# Changing a minibinder against an arrestin-like protein

The target is an arrestin-like N-terminal domain-containing protein from Calliphoridae.

Target sequence: MTSGSSNTDILDLKYDIVRLGRGKYGFGGFMDFKVDFYDDVKIGGTIERSKYRAGPYSMFPMSIQNESFSSVMSKYYKHILQPVLEKCCDNAPIVKDKFEAPLTKRYVSLNNCALTTDNLPNVIMEGYYRLRLTFSGPLNAYVETLSFVETKIF

Starting binder sequence: MSKAALLAAPPALFEVYQAIAYVKDDDDEIDIKIEIEEDDDDEVTVKITVRSKNGKVVKIKSRTKFEMNGKGN

Every structure and binding effect described here is predicted by computation, not measured.

## I30V

Q: Could you tell me whether the I30V variant loses or gains affinity relative to the starting design, our first baseline?

A: Neither is predicted, so the baseline stays. In the binder's first strand, I30 rests against target Y25. The shorter valine gives up that packing but shows a backbone hydrogen bond to the same tyrosine, suggesting that the extra carbon is dispensable.

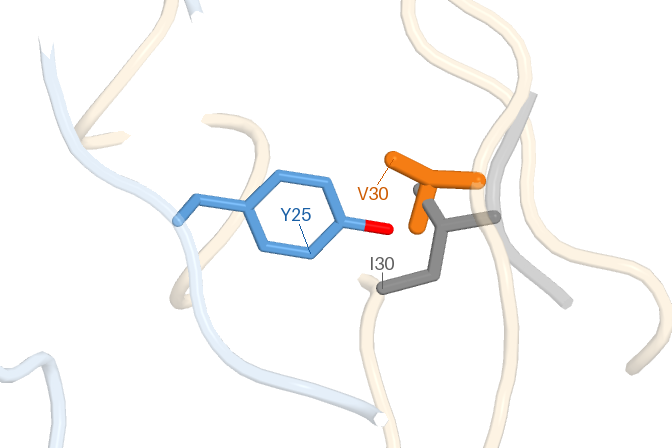
I30V beside target Y25, with the old side chain gray, the new one orange and the target blue. In every panel, a dashed line is a polar contact in that particular model; some don't hold up in repeat predictions, and the text doesn't count them.

## F66I

Q: What is F66I likely to do to binding?

A: Likely nothing, and it is not kept. F66, in the binder's third strand, covers target A141 and V143, while isoleucine reaches only V143. Some packing by the binder's helix also disappears. A smaller hydrophobic side chain appears to suffice here.

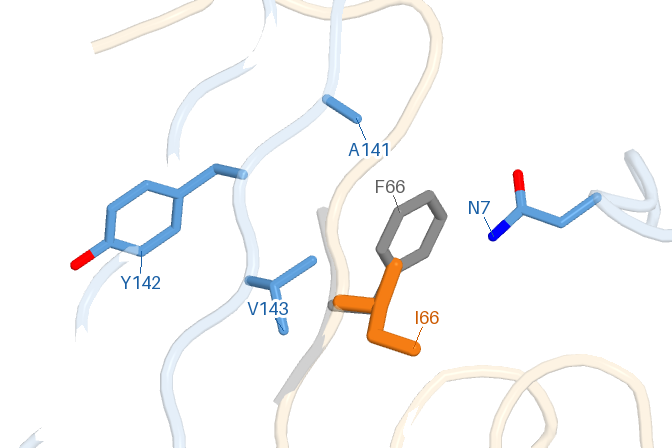
F66I with target N7, A141, Y142 and V143.

## R51K

Q: How does R51K change binding?

A: It leaves predicted binding as is, and the baseline stands. This second-strand position keeps its positive charge, and neither side chain makes lasting contact with the target.

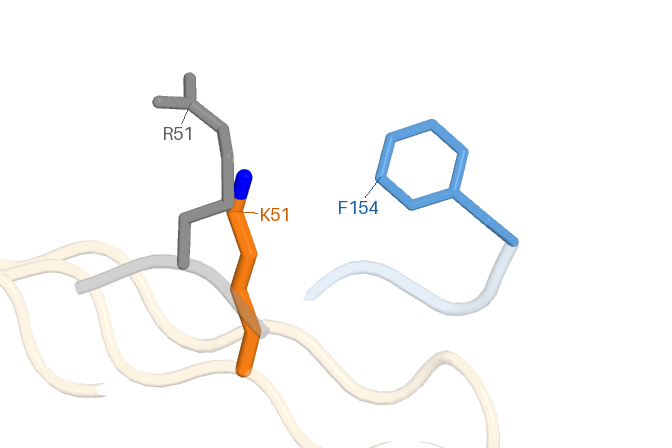
R51K with target F154.

## S2N

Q: Would swapping the baseline for the S2N variant improve our hit?

A: No, it is predicted to be a lateral move, so serine stays. Neither polar residue steadily engages the target from the binder's N-terminal loop. Binder P10 loses contact with target Y15 at no apparent cost.

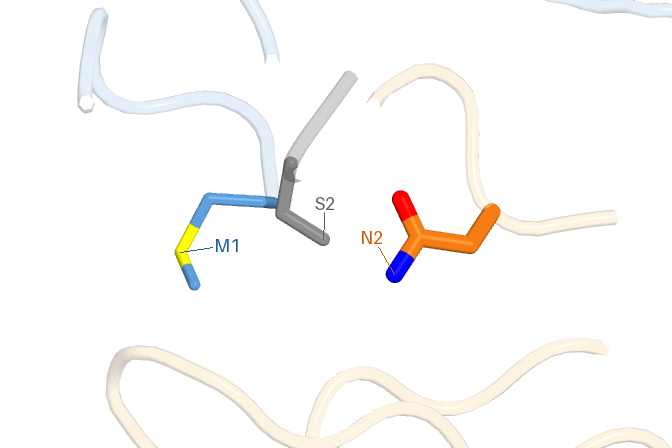
S2N with target M1, the old binder overlaid on the new pose.

## L6Y

Q: In your view, does L6Y make the binder stick better?

A: No, predicted binding stays roughly where it was, and leucine remains. From the binder's helix, L6 lies against target N7 and L13, whereas the bulkier tyrosine only grazes target Y15. Binder L7 also leaves target V143. Gains elsewhere may compensate: binder E29 forms a salt bridge with target R22, and binder M68 meets target N7.

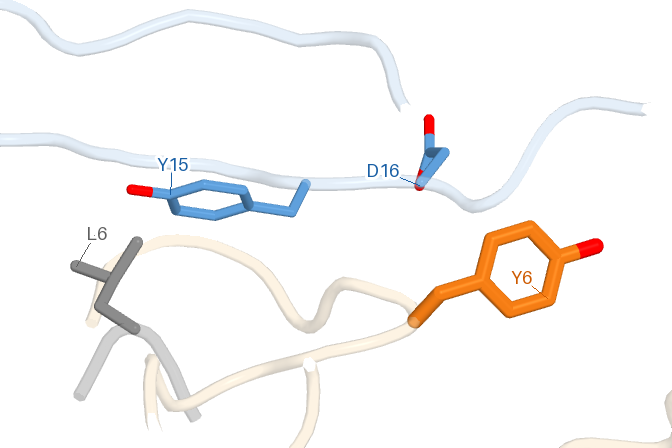
L6Y with target Y15 and D16, the old binder overlaid on the new pose.

## P11I

Q: How would binding shift if the binder took on P11I?

A: It would probably strengthen, and this variant becomes the baseline. Proline in the binder's helix hardly reaches target L131, while isoleucine settles against both L131 and T145. Nearby, binder L13 gains a backbone hydrogen bond to target Y15, although it leaves target I17 and binder P10 leaves target Y15.

The larger hydrophobic side chain plausibly fills space over the target's strands. Replacing proline also restores a backbone NH, which may help the helix.

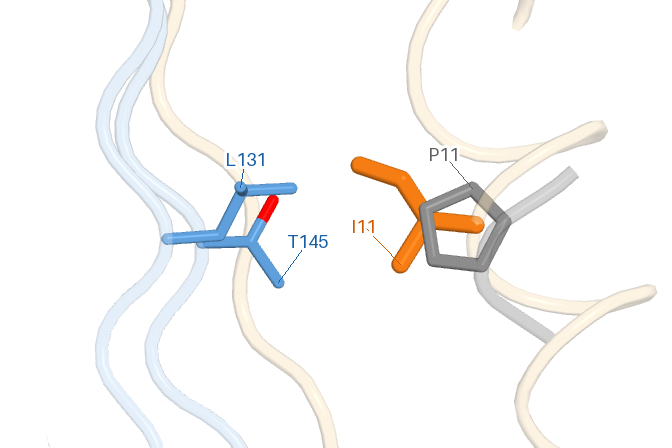
P11I with target L131 and T145.

## E29D

Q: Does the E29D variant lose or gain affinity relative to the baseline?

A: Neither is predicted, and the change is dropped. In a binder loop, E29 just brushes target Y25, while the shorter aspartate forms a salt bridge with target R19. Surface charge pairs compete with water, which may explain why this one adds no benefit.

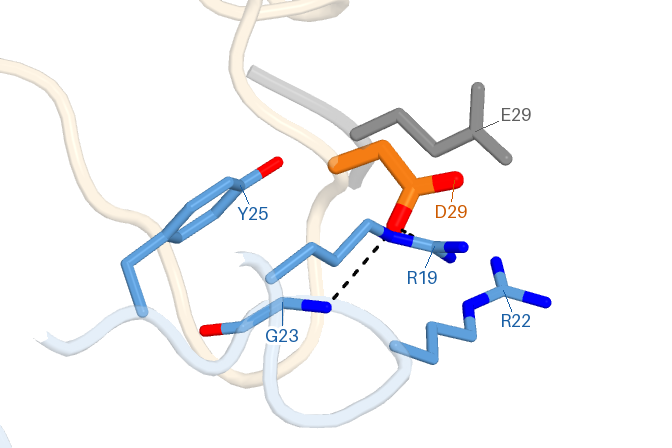
E29D with target R19, R22, G23 and Y25.

## A12G+V58A

Q: What is A12G+V58A likely to do to binding?

A: Likely diminish it, so the baseline holds. Helix position 12 skims target Y15 before and after. In the third strand, V58 lightly touches target V149, E150 and T151, and alanine no longer reaches V149. Binder Y17 and K59 lose packing against target T117 and E150, respectively, while binder I20 and I34 pick up target T117 and I17.

Glycine may loosen the helix, and alanine suits a strand less than valine does, but their effects cannot be separated here.

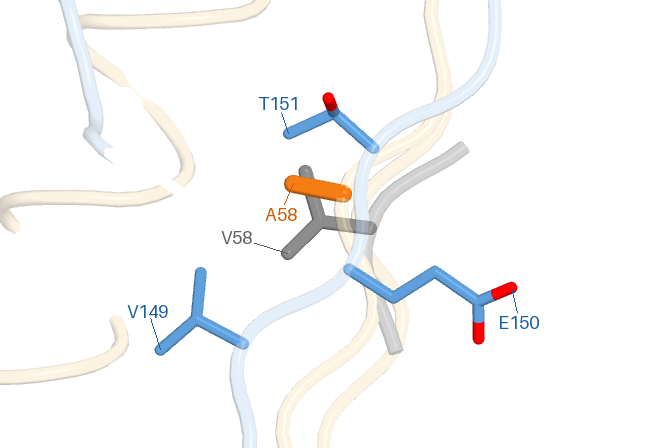
V58A with target V149, E150 and T151.

## L13T+K24S

Q: Briefly, how does L13T+K24S change binding?

A: It sharply erodes predicted binding and is discarded. Binder L13 nestles against target Y15 and F27, with a backbone hydrogen bond to Y15. Threonine keeps only the Y15 packing. In the loop after the helix, K24 touches target T117 and hydrogen bonds to its backbone, while serine merely grazes target G23. Binder A9 also loses its bond to target Y15, and binder Y17 lets go of target T116.

Shorter side chains may release the helix at both sites, though either change could dominate.

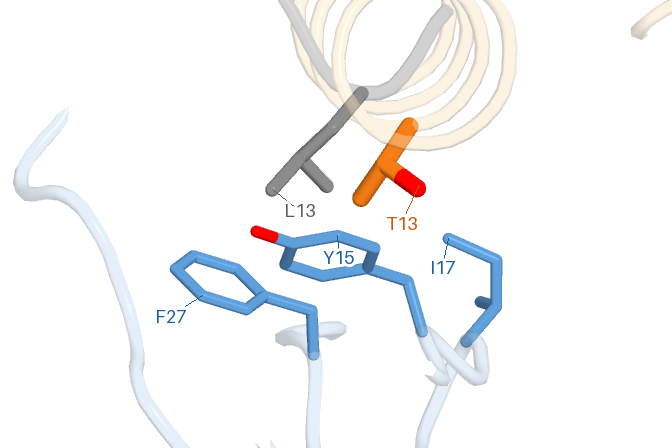
L13T with target Y15, I17 and F27.

## A21S

Q: Would the A21S variant be an improvement on the baseline?

A: No, the prediction is a sideways step, and alanine stays. Both residues fit against target T117 and L120 from the helix. Serine adds a hydrogen bond to the backbone of target P121, which perhaps only repays the cost of taking its hydroxyl out of water.

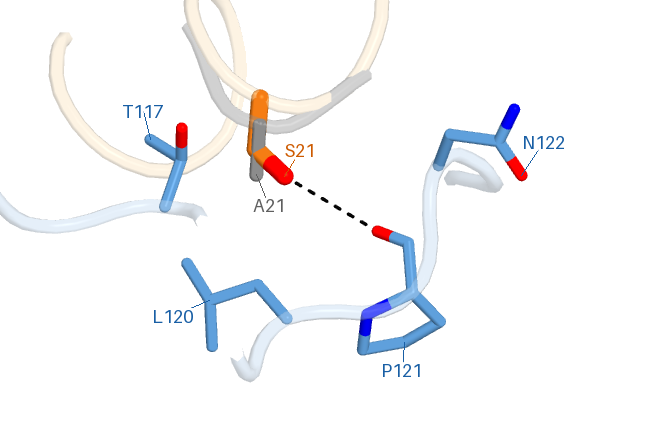
A21S with target T117, L120, P121 and N122.

## L6I+K65R

Q: Would you expect L6I+K65R to make the binder stick better?

A: No, computed binding is about the same, so neither change is kept. Binder position 6 still meets target N7 and L13, trading target D12 for L11, and binder S2 gains a backbone hydrogen bond to N7. Position 65 pairs with target E144 through its backbone, which arginine can do as readily as lysine.

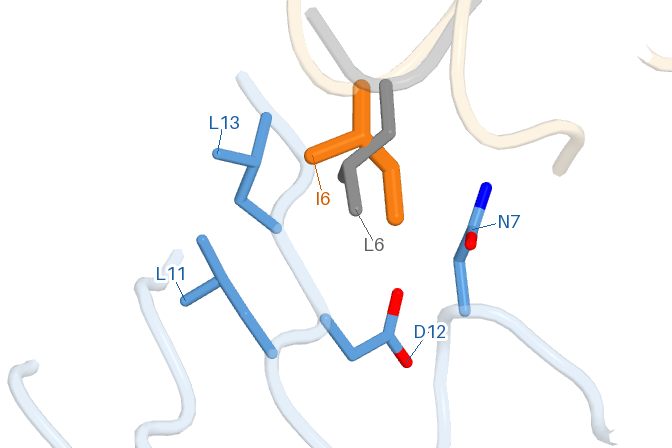
L6I with target N7, L11, D12 and L13.

## Y17L

Q: How would binding shift with Y17L?

A: It would probably not shift, and tyrosine stays. From the helix, Y17 spreads across target loop residues L115, T116, T117 and L120 and hydrogen bonds to the T116 backbone. Leucine retains only L115. The contacts do not explain why so much can go without penalty.

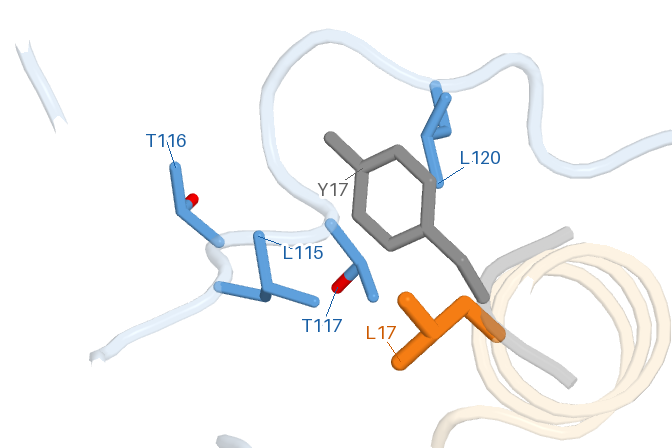
Y17L with target L115, T116, T117 and L120.

## L13F+E67K

Q: Could you say whether L13F+E67K loses or gains affinity against the baseline?

A: Neither is predicted, and the pair is not adopted. Phenylalanine at binder position 13 keeps target F27 and exchanges target Y15 for I17 and L115. Position 67 keeps its backbone pairing with target Y142. Binder V58 gains contact with target I124, while binder A9 loses its hydrogen bond to Y15. This greasy patch seems to accommodate a ring, although the two changes could be offsetting each other.

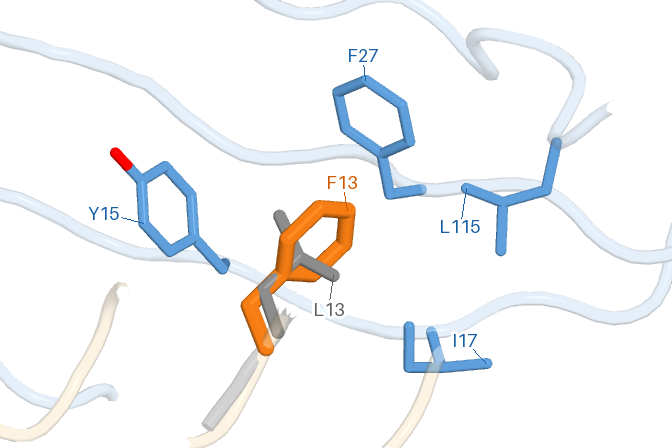
L13F with target Y15, I17, F27 and L115.

## I60R

Q: What is I60R likely to do to binding?

A: Likely diminish it severely, so isoleucine stays. I60 sits against target V149, between third-strand residues that pair with the target's backbone. With arginine, no reliable bound arrangement emerges, so its contacts are unknown. A long, charged side chain in this hydrophobic spot may disrupt the strand pairing or the binder's own fold.

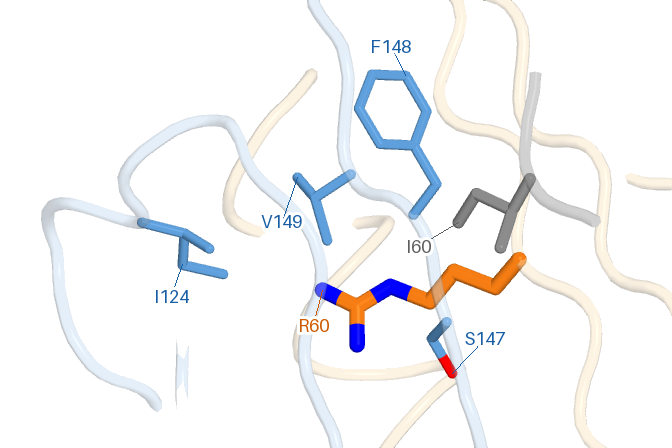
I60R with target I124, S147, F148 and V149.

## E15L

Q: In short, how does E15L change binding?

A: It erodes predicted binding and is set aside. E15 reaches from the helix to hydrogen bond with target S147. Leucine's side chain cannot make that bond and scarcely touches the serine. Binder A9 and L13 also lose their backbone bonds to target Y15, and binder Y17 slips off target T117. A polar partner for S147 may therefore help seat the helix.

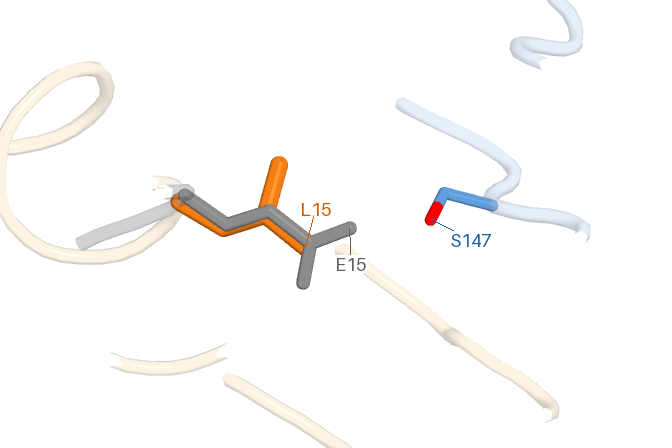
E15L with target S147.

## L7I+K59T

Q: Would swapping the baseline for L7I+K59T improve our hit?

A: Yes, an improvement is predicted, and both changes join P11I in the baseline. Helix position 7 leans on target V143 with either residue. Position 59 keeps its backbone pairing with target E150 but loses lysine's packing against it.

These contacts do not explain the gain. Threonine favors strands and may steady the binder's pairing edge, but neither change is tested alone, so the credit belongs to the pair.

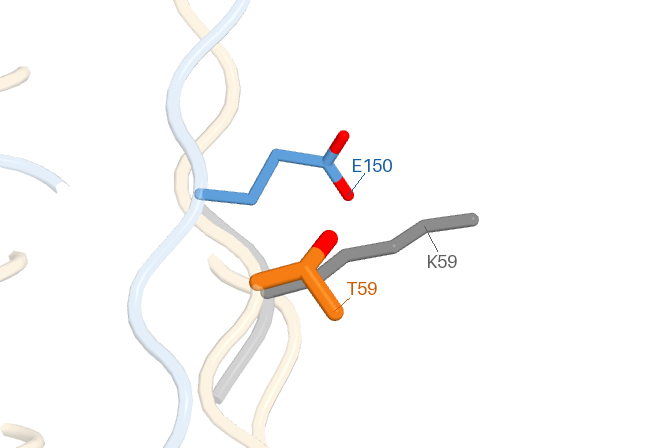
K59T with target E150.

## T64Q

Q: Do you think T64Q makes the binder stick better?

A: No, it makes predicted binding much worse, and threonine stays. In the third strand, T64 hydrogen bonds to target T145. Glutamine loses that bond and lies against target V143 instead, while binder A9 gains packing with target Y15. Although still polar, glutamine is probably too long for this close pairing, and it lacks threonine's strand-favoring branch.

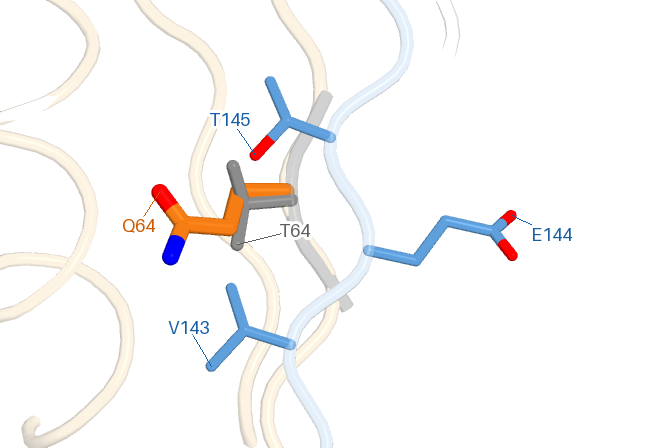
T64Q with target V143, E144 and T145.

## E67K

Q: How would binding shift if the binder took on E67K alone?

A: It would probably strengthen, and E67K enters the baseline. This third-strand position pairs with the backbone of target Y142 either way, and the only new contact is a backbone hydrogen bond from binder M1 to target N7.

Reversing the charge might suit acidic target residues such as E144, but no salt bridge appears. The neutral result for L13F+E67K could mean that phenylalanine masks a benefit, or that the benefit depends on the newer baseline.

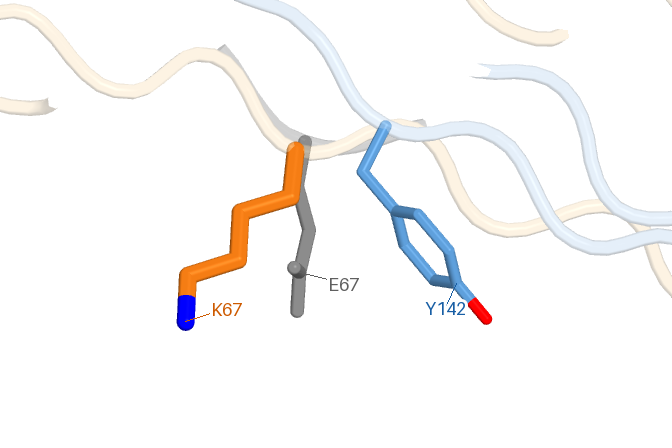
E67K with target Y142.

## L13N

Q: Does the L13N variant lose or gain affinity relative to the baseline?

A: It loses a great deal of predicted affinity, so leucine stays. Binder L13 lies against target Y15 and F27 and makes a backbone hydrogen bond to Y15, while asparagine holds no lasting contact. Binder M1 and L6 also leave target N7, and binder A9 loses its bond to Y15. New contacts from binder E15 and Q18 to target V149 and I124 do not compensate.

Taken with the threonine and phenylalanine variants, this suggests that the aromatic patch needs a sizeable hydrophobic partner.

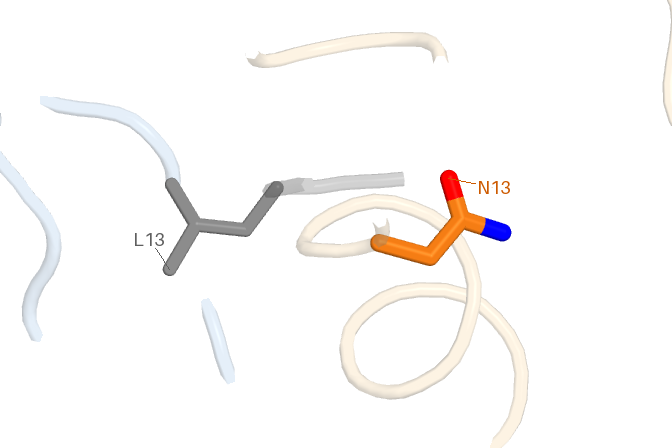
L13N with the old binder overlaid on the new pose and no target residue near enough to draw.

## What this target wants from a binder

The best design carries L7I+P11I+K59T+E67K and is predicted to bind far better than the starting design.

Final sequence: MSKAALIAAPIALFEVYQAIAYVKDDDDEIDIKIEIEEDDDDEVTVKITVRSKNGKVVTIKSRTKFKMNGKGN

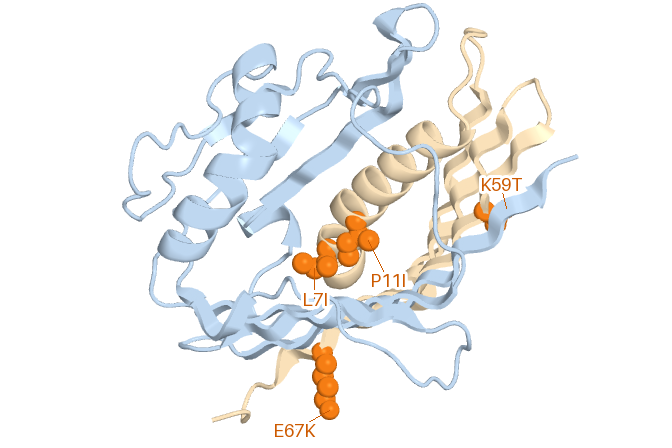
The final complex, with the target pale blue, the binder pale orange and side chains that differ from the start as orange spheres.

The predictions favor a binder strand that pairs, backbone to backbone, along target N140 to F154, with a helix covering the neighboring strands. On that helix, they favor substantial hydrophobic side chains at position 11, against target L131 and T145, and at position 13, against target Y15 and F27. On the strand, they favor isoleucine at position 60 beside target V149. The target's hydroxyl groups appear to want well-placed polar partners: binder E15 for S147 and binder T64 for T145.

Lysine is favored at binder position 67, as are I7 and T59 together, for reasons the contacts leave open. Binder positions 6, 17, 21, 29, 30 and 66 tolerate the changes tried, and an extra hydrogen bond or salt bridge does not by itself ensure a gain. The predictions argue against a small polar residue at 13, arginine at 60, leucine at 15, glutamine at 64, and trimming positions 12 and 58 together.